Fitting a minibinder to a Lysobacter amidase immunity protein

How can a small protein grip a helical surface that mixes tiny glycines and alanines with aromatic rings, polar groups and charges of both signs? That is the problem posed by this site on a type VI secretion system amidase immunity protein from Lysobacter. All structures and binding outcomes here are computed, not measured.

Target sequence: MIRLALLMAALGMATDADATTTEARLTLKKWGLAHCVATHVEGHREPGGAAMAGYFQTGSHQSEEAYRNVRSFFDAWVVERPSVPKLPGTDLSLMTCINAYESPEYEQVVREQDRFL

Starting binder, 66 residues: LMEIVEPFVEKVLRWEEHGHHFTGLTPEERELLVYYQGISEMAEEQGIPKEQAVRNFKAFVRIVDD

Predicted starting complex, target first:
């Protein structure tokens, strides 16, 4: 009974990422938002680029491919699912980046990069 | 960007050694400086040697230049 309960609790915890993996995913996830801001939000290349550099340096992923996959997600999202303004001349590119960042599709892309930890 | 990374690293390391301010930067060099400063400052806080920070910077530029 106790050994089975501990095993079931361990299996339950094994389905969740540990704190180190959770932190690594979050850092890569924020790197992707910084990339989107730097690349797709007019006039934000420097602050977005600075954030990209910081999140890269503090990141844990050991392959450039993790970052290319994250970049590719945002680049495709911006083309395929932009936020469309009702008022002419309004720029919603930051909202587009935030919507991509919050999407379940992006959560999956980030989880898939665990193979590079 | 990758074509100027090596001359840029030589330039910025010389400036850091001699205490010069960065002047006369091209737009491409300004972009690299933003990346270099972000990585170098974080690496210093992490206690990571300068040589490793430079390697990390070059890897980062490969990613963004791709």

Residues belong to the binder unless marked as the target's. Each variant is made from and compared with the running best, initially the starting binder. Swaps carry forward only where stated.

1. Tyr35 rests on target Gly49, while Ala59 grazes target Phe56 and Glu64. How would you describe the predicted impact of p.Tyr35Ala/p.Ala59Met on binding? Result: Strongly negative, most likely. No reliable complex emerges. Either losing the ring or crowding position 59 could be responsible.

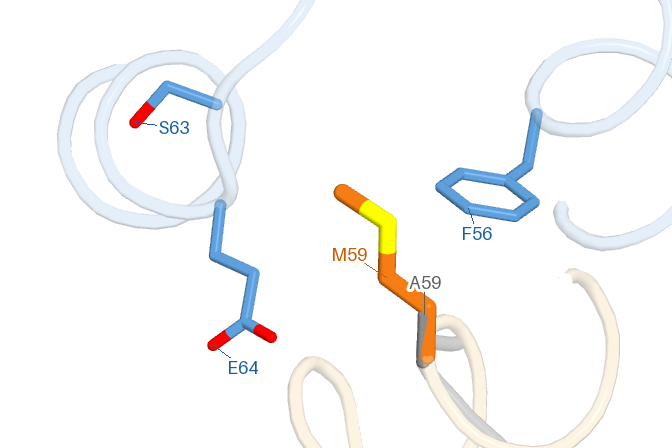
The p.Ala59Met swap, old side chain gray and new orange, with target Phe56, Ser63 and Glu64 in blue. These views use one predicted model apiece and draw its polar contacts as dashes; the description keeps to bonds found in a majority of the models.

2. Val34 sits against target Glu46 and Ala50, and Ala43 skims target Gln57. How would you summarise the binding consequence of p.Val34Ser/p.Ala43Arg? Result: Greatly reduced predicted binding. Ser34 keeps only target Glu46, Arg43 still just skims target Gln57, and Glu31 loses its salt bridge to target Arg45. Lost nonpolar contact or arginine's bulk may unsettle the second helix.

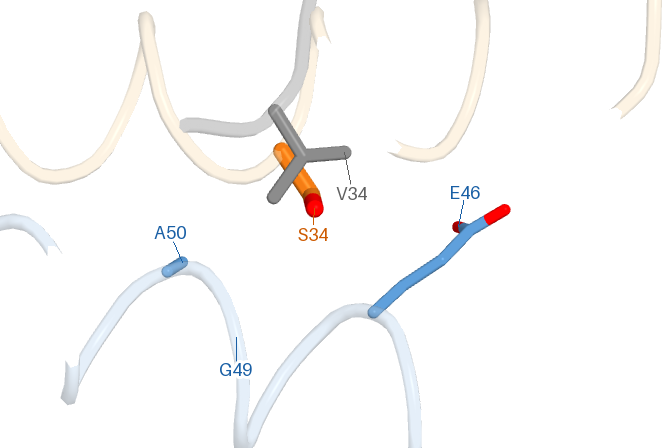
The p.Val34Ser swap with target Glu46, Gly49 and Ala50.

3. Trp15, in the first helix, has no lasting contact with the target. If p.Trp15Met were made, would you expect a stronger or weaker binder? Result: Neither; the prediction is comparable. Met15 also stays off the interface, which probably explains the tolerance.

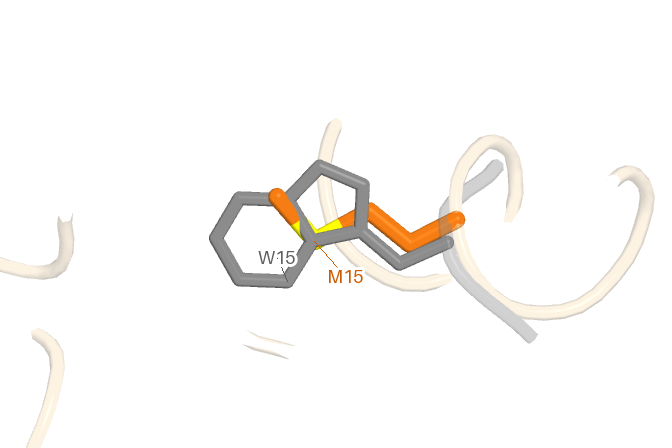
The p.Trp15Met swap, with no target residue near enough to draw.

4. Val64, in the third helix, brushes target Met52 and Arg71. Does predicted binding get worse or better with p.Val64Tyr? Result: Much worse, most likely. Tyr64 meets target Met52 and hydrogen-bonds to target Arg45, but Arg30 loses its salt bridge to target Glu46, and Phe60 leaves target Trp31. Accommodating the large ring may cost more than its contacts repay.

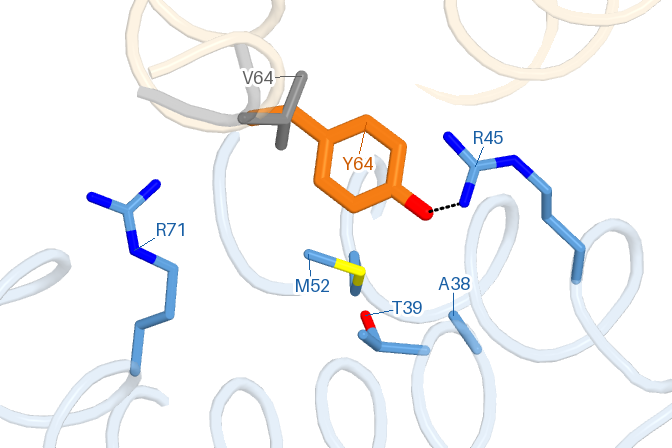
The p.Val64Tyr swap with target Arg45, Met52 and Arg71.

5. Tyr35 covers target Gly49, and the terminal Asp66 forms salt bridges with target Arg68 and Arg71. Judge p.Tyr35Lys/p.Asp66Val: does modelled binding drop? Result: Yes, steeply. The binder cannot be placed with confidence. Removing either the ring or the negative charge could explain this.

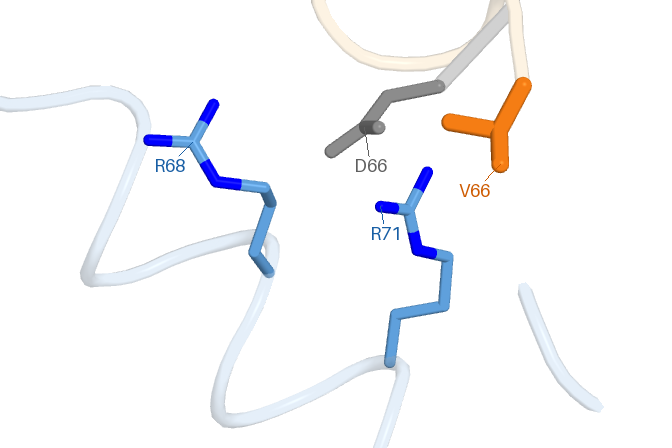
The p.Asp66Val swap with target Arg68 and Arg71.

6. Tyr35 reaches from the second helix to target Gly49. Is the binder predicted to bind better with p.Tyr35Lys alone? Result: No, far worse. This swap suffices to leave the complex uncertain. Glycine exposes a flat stretch of backbone, which probably suits a broad ring better than a flexible, charged chain.

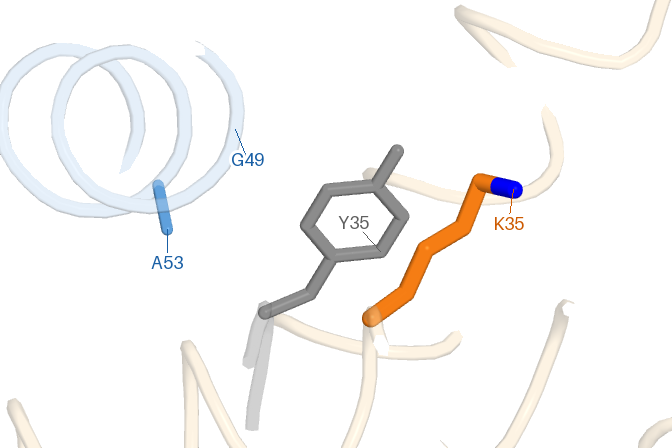
The p.Tyr35Lys swap with target Gly49 and Ala53.

7. Glu31, in the second helix, makes a salt bridge with target Arg45. How would you describe the predicted impact of p.Glu31Gln? Result: Negligible, most likely. The neutral Gln31 still leans on that arginine, suggesting that the charge pairing is dispensable.

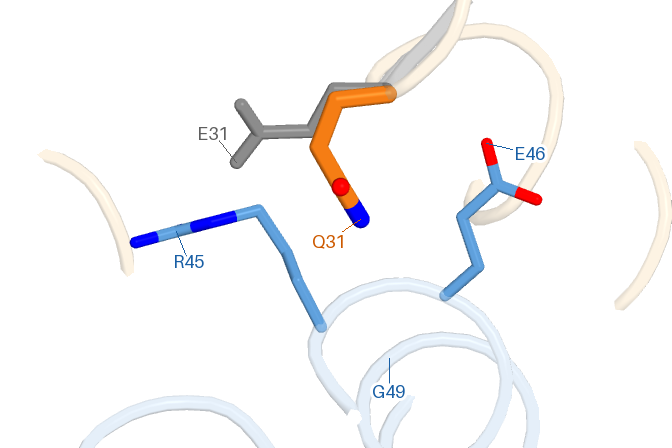
The p.Glu31Gln swap with target Arg45, Glu46 and Gly49.

8. Arg30 pairs with target Glu46, while Ile63 nestles among target Trp31, Phe56, Glu64 and Tyr67. What, in brief, is the binding consequence of p.Arg30Met/p.Ile63Ser? Result: Sharply reduced predicted binding. No dependable arrangement is found. The swaps remove both a charge partner and a hydrophobic plug, so their effects cannot be separated.

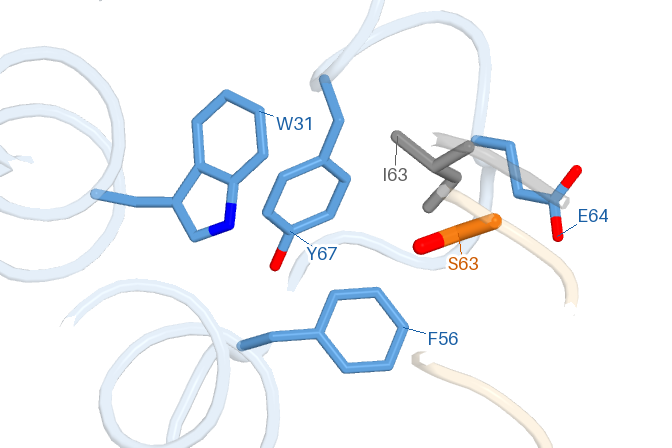
The p.Ile63Ser swap with target Trp31, Phe56, Glu64 and Tyr67.

9. In the third helix, Phe60 contacts target Trp31, Met52, Ala53 and Phe56, and Arg62 forms a salt bridge with target Glu64. Would p.Phe60Val/p.Arg62Asn make a stronger or weaker binder? Result: Much weaker, by prediction. The binder's placement becomes unreliable, plausibly through losing the ring, the salt bridge or both.

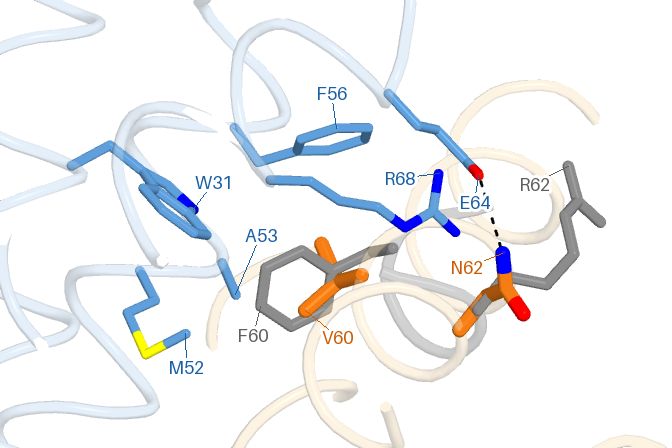
The p.Phe60Val/p.Arg62Asn swaps with target Trp31, Met52, Ala53, Phe56, Glu64 and Arg68.

10. Ile63 lies against target Trp31, Phe56, Glu64 and Tyr67, and its backbone hydrogen-bonds to target Arg71. Does computed binding get worse or better with p.Ile63Thr? Result: Worse, most likely. Thr63 retains only target Tyr67 and the backbone bond, while Asp66 parts from target Arg71. A smaller, more polar side chain seems to fill this aromatic hollow less well.

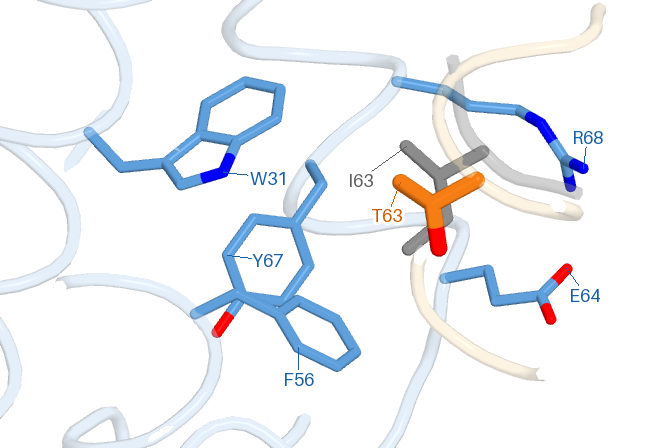
The p.Ile63Thr swap with target Trp31, Phe56, Glu64 and Tyr67.

11. Tyr35 lies over target Gly49, and Ala59 lightly touches target Phe56 and Glu64. Judge p.Tyr35Met/p.Ala59Ser: does predicted binding drop? Result: Yes, a long way. Ser59 gains a hydrogen bond to target Glu64, but Met35 only grazes target Gly49 and Ala53. This fits a need for the ring at 35, although serine may contribute to the loss.

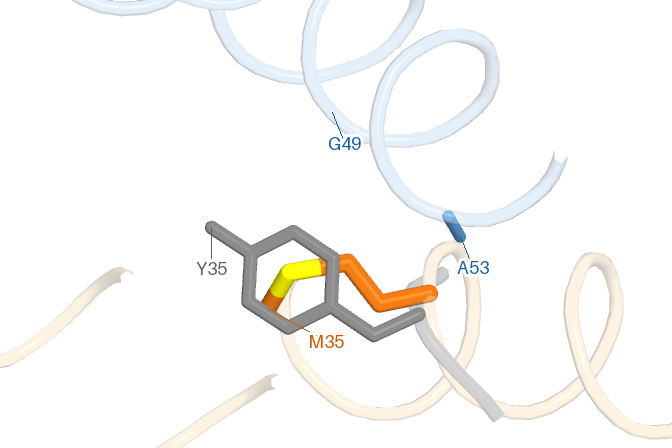
The p.Tyr35Met swap with target Gly49 and Ala53.

12. Met42, in the second helix, runs alongside target Gln57 and Thr58. Is binding expected to be better with p.Met42Lys? Result: No, about the same. Lys42 keeps both contacts, probably because its hydrocarbon stem stands in for methionine while its charge stays in water.

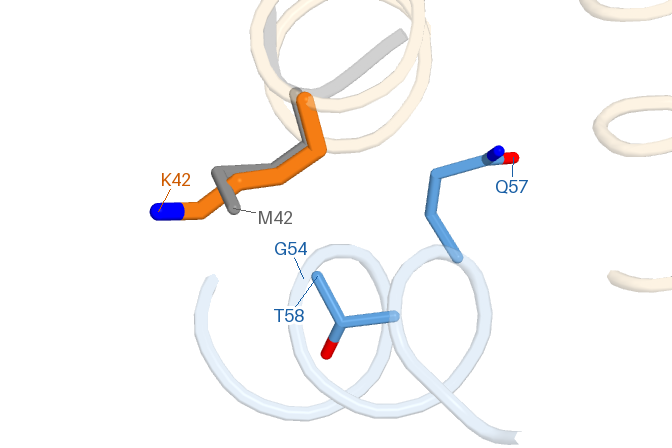
The p.Met42Lys swap with target Gly54, Gln57 and Thr58.

13. In the third helix, Asn56 hydrogen-bonds to target Gln57, and Val64 just reaches target Met52 and Arg71. How would you describe the predicted impact of p.Asn56Glu/p.Val64Glu? Result: Strongly negative, most likely. The model settles on no trustworthy complex. Glutamate lacks asparagine's hydrogen-bond donor, and either new charge could be costly to bury.

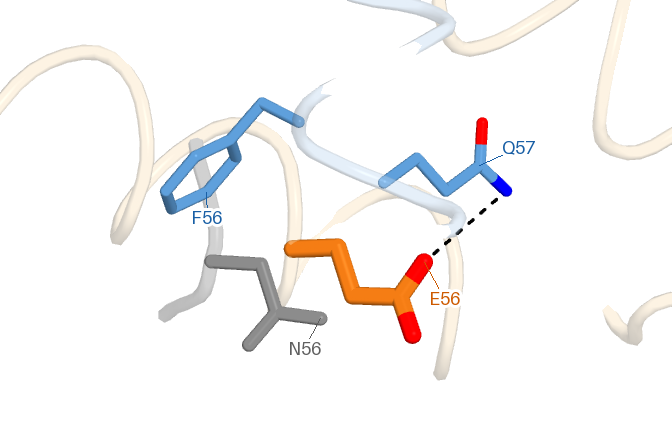
The p.Asn56Glu swap with target Phe56 and Gln57.

14. Glu31 pairs with target Arg45, and Ala43 sits at the fringe of target Gln57. How would you summarise the consequence of p.Glu31Gln/p.Ala43Ile? Result: Greatly reduced modelled binding. The bound arrangement is uncertain. Since p.Glu31Gln alone is tolerated, suspicion falls on the bulky Ile43 or on the combination. Variant 2 also enlarges position 43 and fares badly.

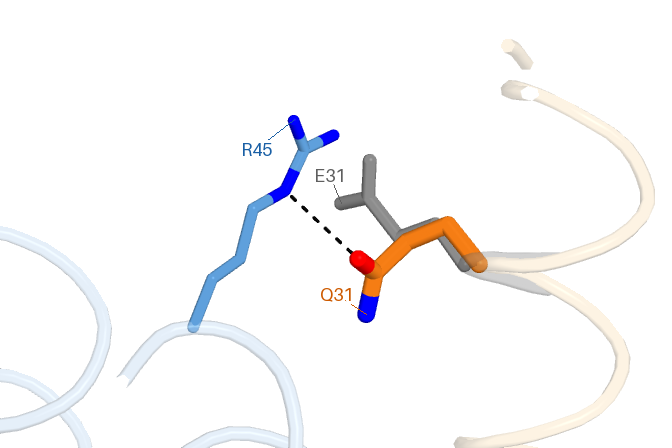
The p.Glu31Gln swap with target Arg45.

15. Ile39, in the second helix, presses against target Ala53 and Gln57. If p.Ile39Leu were made, would you expect a stronger or weaker binder? Result: Much weaker, in the prediction. Leu39 keeps both partners and adds a backbone hydrogen bond with target Gln57, but Gln46 loses its hydrogen bonds to that residue. Altered branching may shift the helix, though the contacts do not fully explain so large a loss.

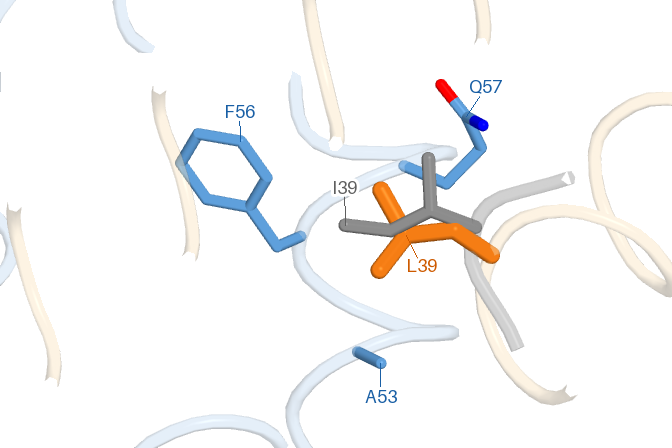
The p.Ile39Leu swap with target Ala53, Phe56 and Gln57.

16. Asp66, in the binder's tail, pairs with target Arg68 and Arg71. Does predicted binding get worse or better with p.Asp66Trp? Result: Worse, most likely. Trp66 rests against target Arg45 instead, which apparently does not make up for the lost salt bridges.

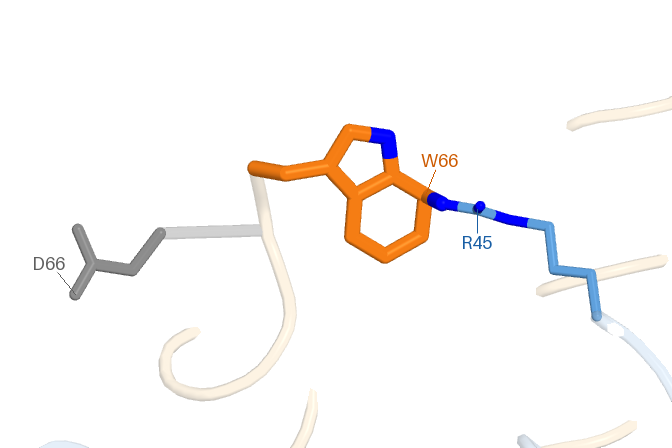
The p.Asp66Trp swap with target Arg45, the old binder overlaid on the new pose.

17. Phe60 spans target Trp31, Met52, Ala53 and Phe56. Judge p.Phe60Val alone: does computed binding drop? Result: Yes, severely. Even with Arg62 intact, no convincing complex forms. Valine is probably too short to cover this hydrophobic patch.

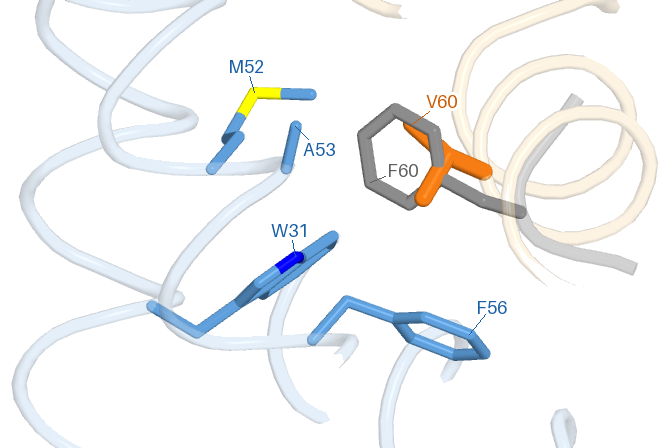
The p.Phe60Val swap with target Trp31, Met52, Ala53 and Phe56.

18. In the second helix, Gly38 grazes target Ala53, and Glu44 has no regular target partner. Is the binder predicted to bind better with p.Gly38Ala/p.Glu44Lys? Result: Yes, better, and both swaps enter the running best. Ala38 brushes target Ala50, Ala53 and Gly54, and Tyr35 gains target Ala53, although Phe60 loses target Trp31. The added methyl may fill a gap and steady the helix. Lys44 stays off the target but could help the binder's own fold, so neither swap earns sole credit.

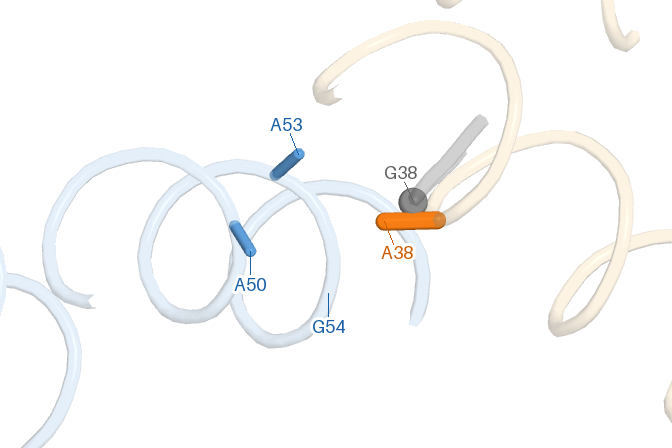
The p.Gly38Ala swap with target Ala50, Ala53 and Gly54.

19. Ile48, in the loop between the second and third helices, skims target Gln57. How would you describe the predicted impact of p.Ile48Thr? Result: Positive, most likely, and the swap joins the running best. Thr48 still only skims target Gln57. Met42 gains target Gly54, while Gln46 gains target Thr58 and loses its hydrogen bond to the backbone of target Gln57. A smaller, polar loop residue may let its neighbours resettle, but its own contacts offer no explanation.

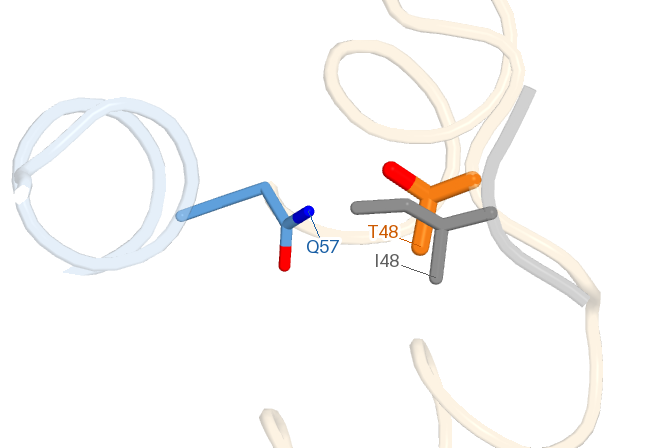
The p.Ile48Thr swap with target Gln57.

The overall best design carries p.Gly38Ala/p.Glu44Lys/p.Ile48Thr. It is predicted to bind far better than the starting binder, with a confidently modelled interface.

Final sequence: LMEIVEPFVEKVLRWEEHGHHFTGLTPEERELLVYYQAISEMAKEQGTPKEQAVRNFKAFVRIVDD

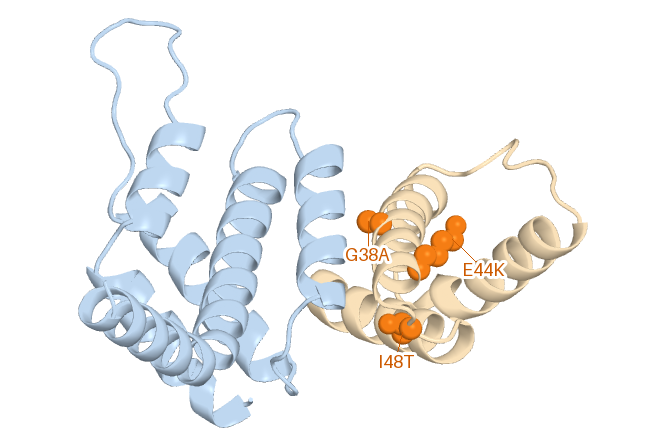
The whole final complex, target pale blue and binder pale orange, with the side chains changed by p.Gly38Ala/p.Glu44Lys/p.Ile48Thr as orange spheres.

The predictions favor a closely fitted hydrophobic centre on the binder's second and third helices. It consists of an aromatic Tyr35 over target Gly49 and Ala53, a beta-branched Ile39 against target Ala53 and Gln57, a large Phe60 on target Met52, Ala53 and Phe56, and a nonpolar Ile63 among target Trp31, Phe56 and Tyr67.

Around that centre, they favor an acidic residue at 66 for target Arg68 and Arg71, Ala38 together with Lys44, and threonine at 48. The best design also keeps hydrogen bonds from Gln46 and Asn56 to target Gln57, though neither position is tested alone. Methionine at 15, glutamine at 31 and lysine at 42 are each tolerated without gain.

The predictions argue against giving up the ring at 35, shrinking 60 or 63, changing the branching at 39, or adding bulk at 64 and probably 43. An extra hydrogen bond appears to be a poor trade when it disturbs the existing fit.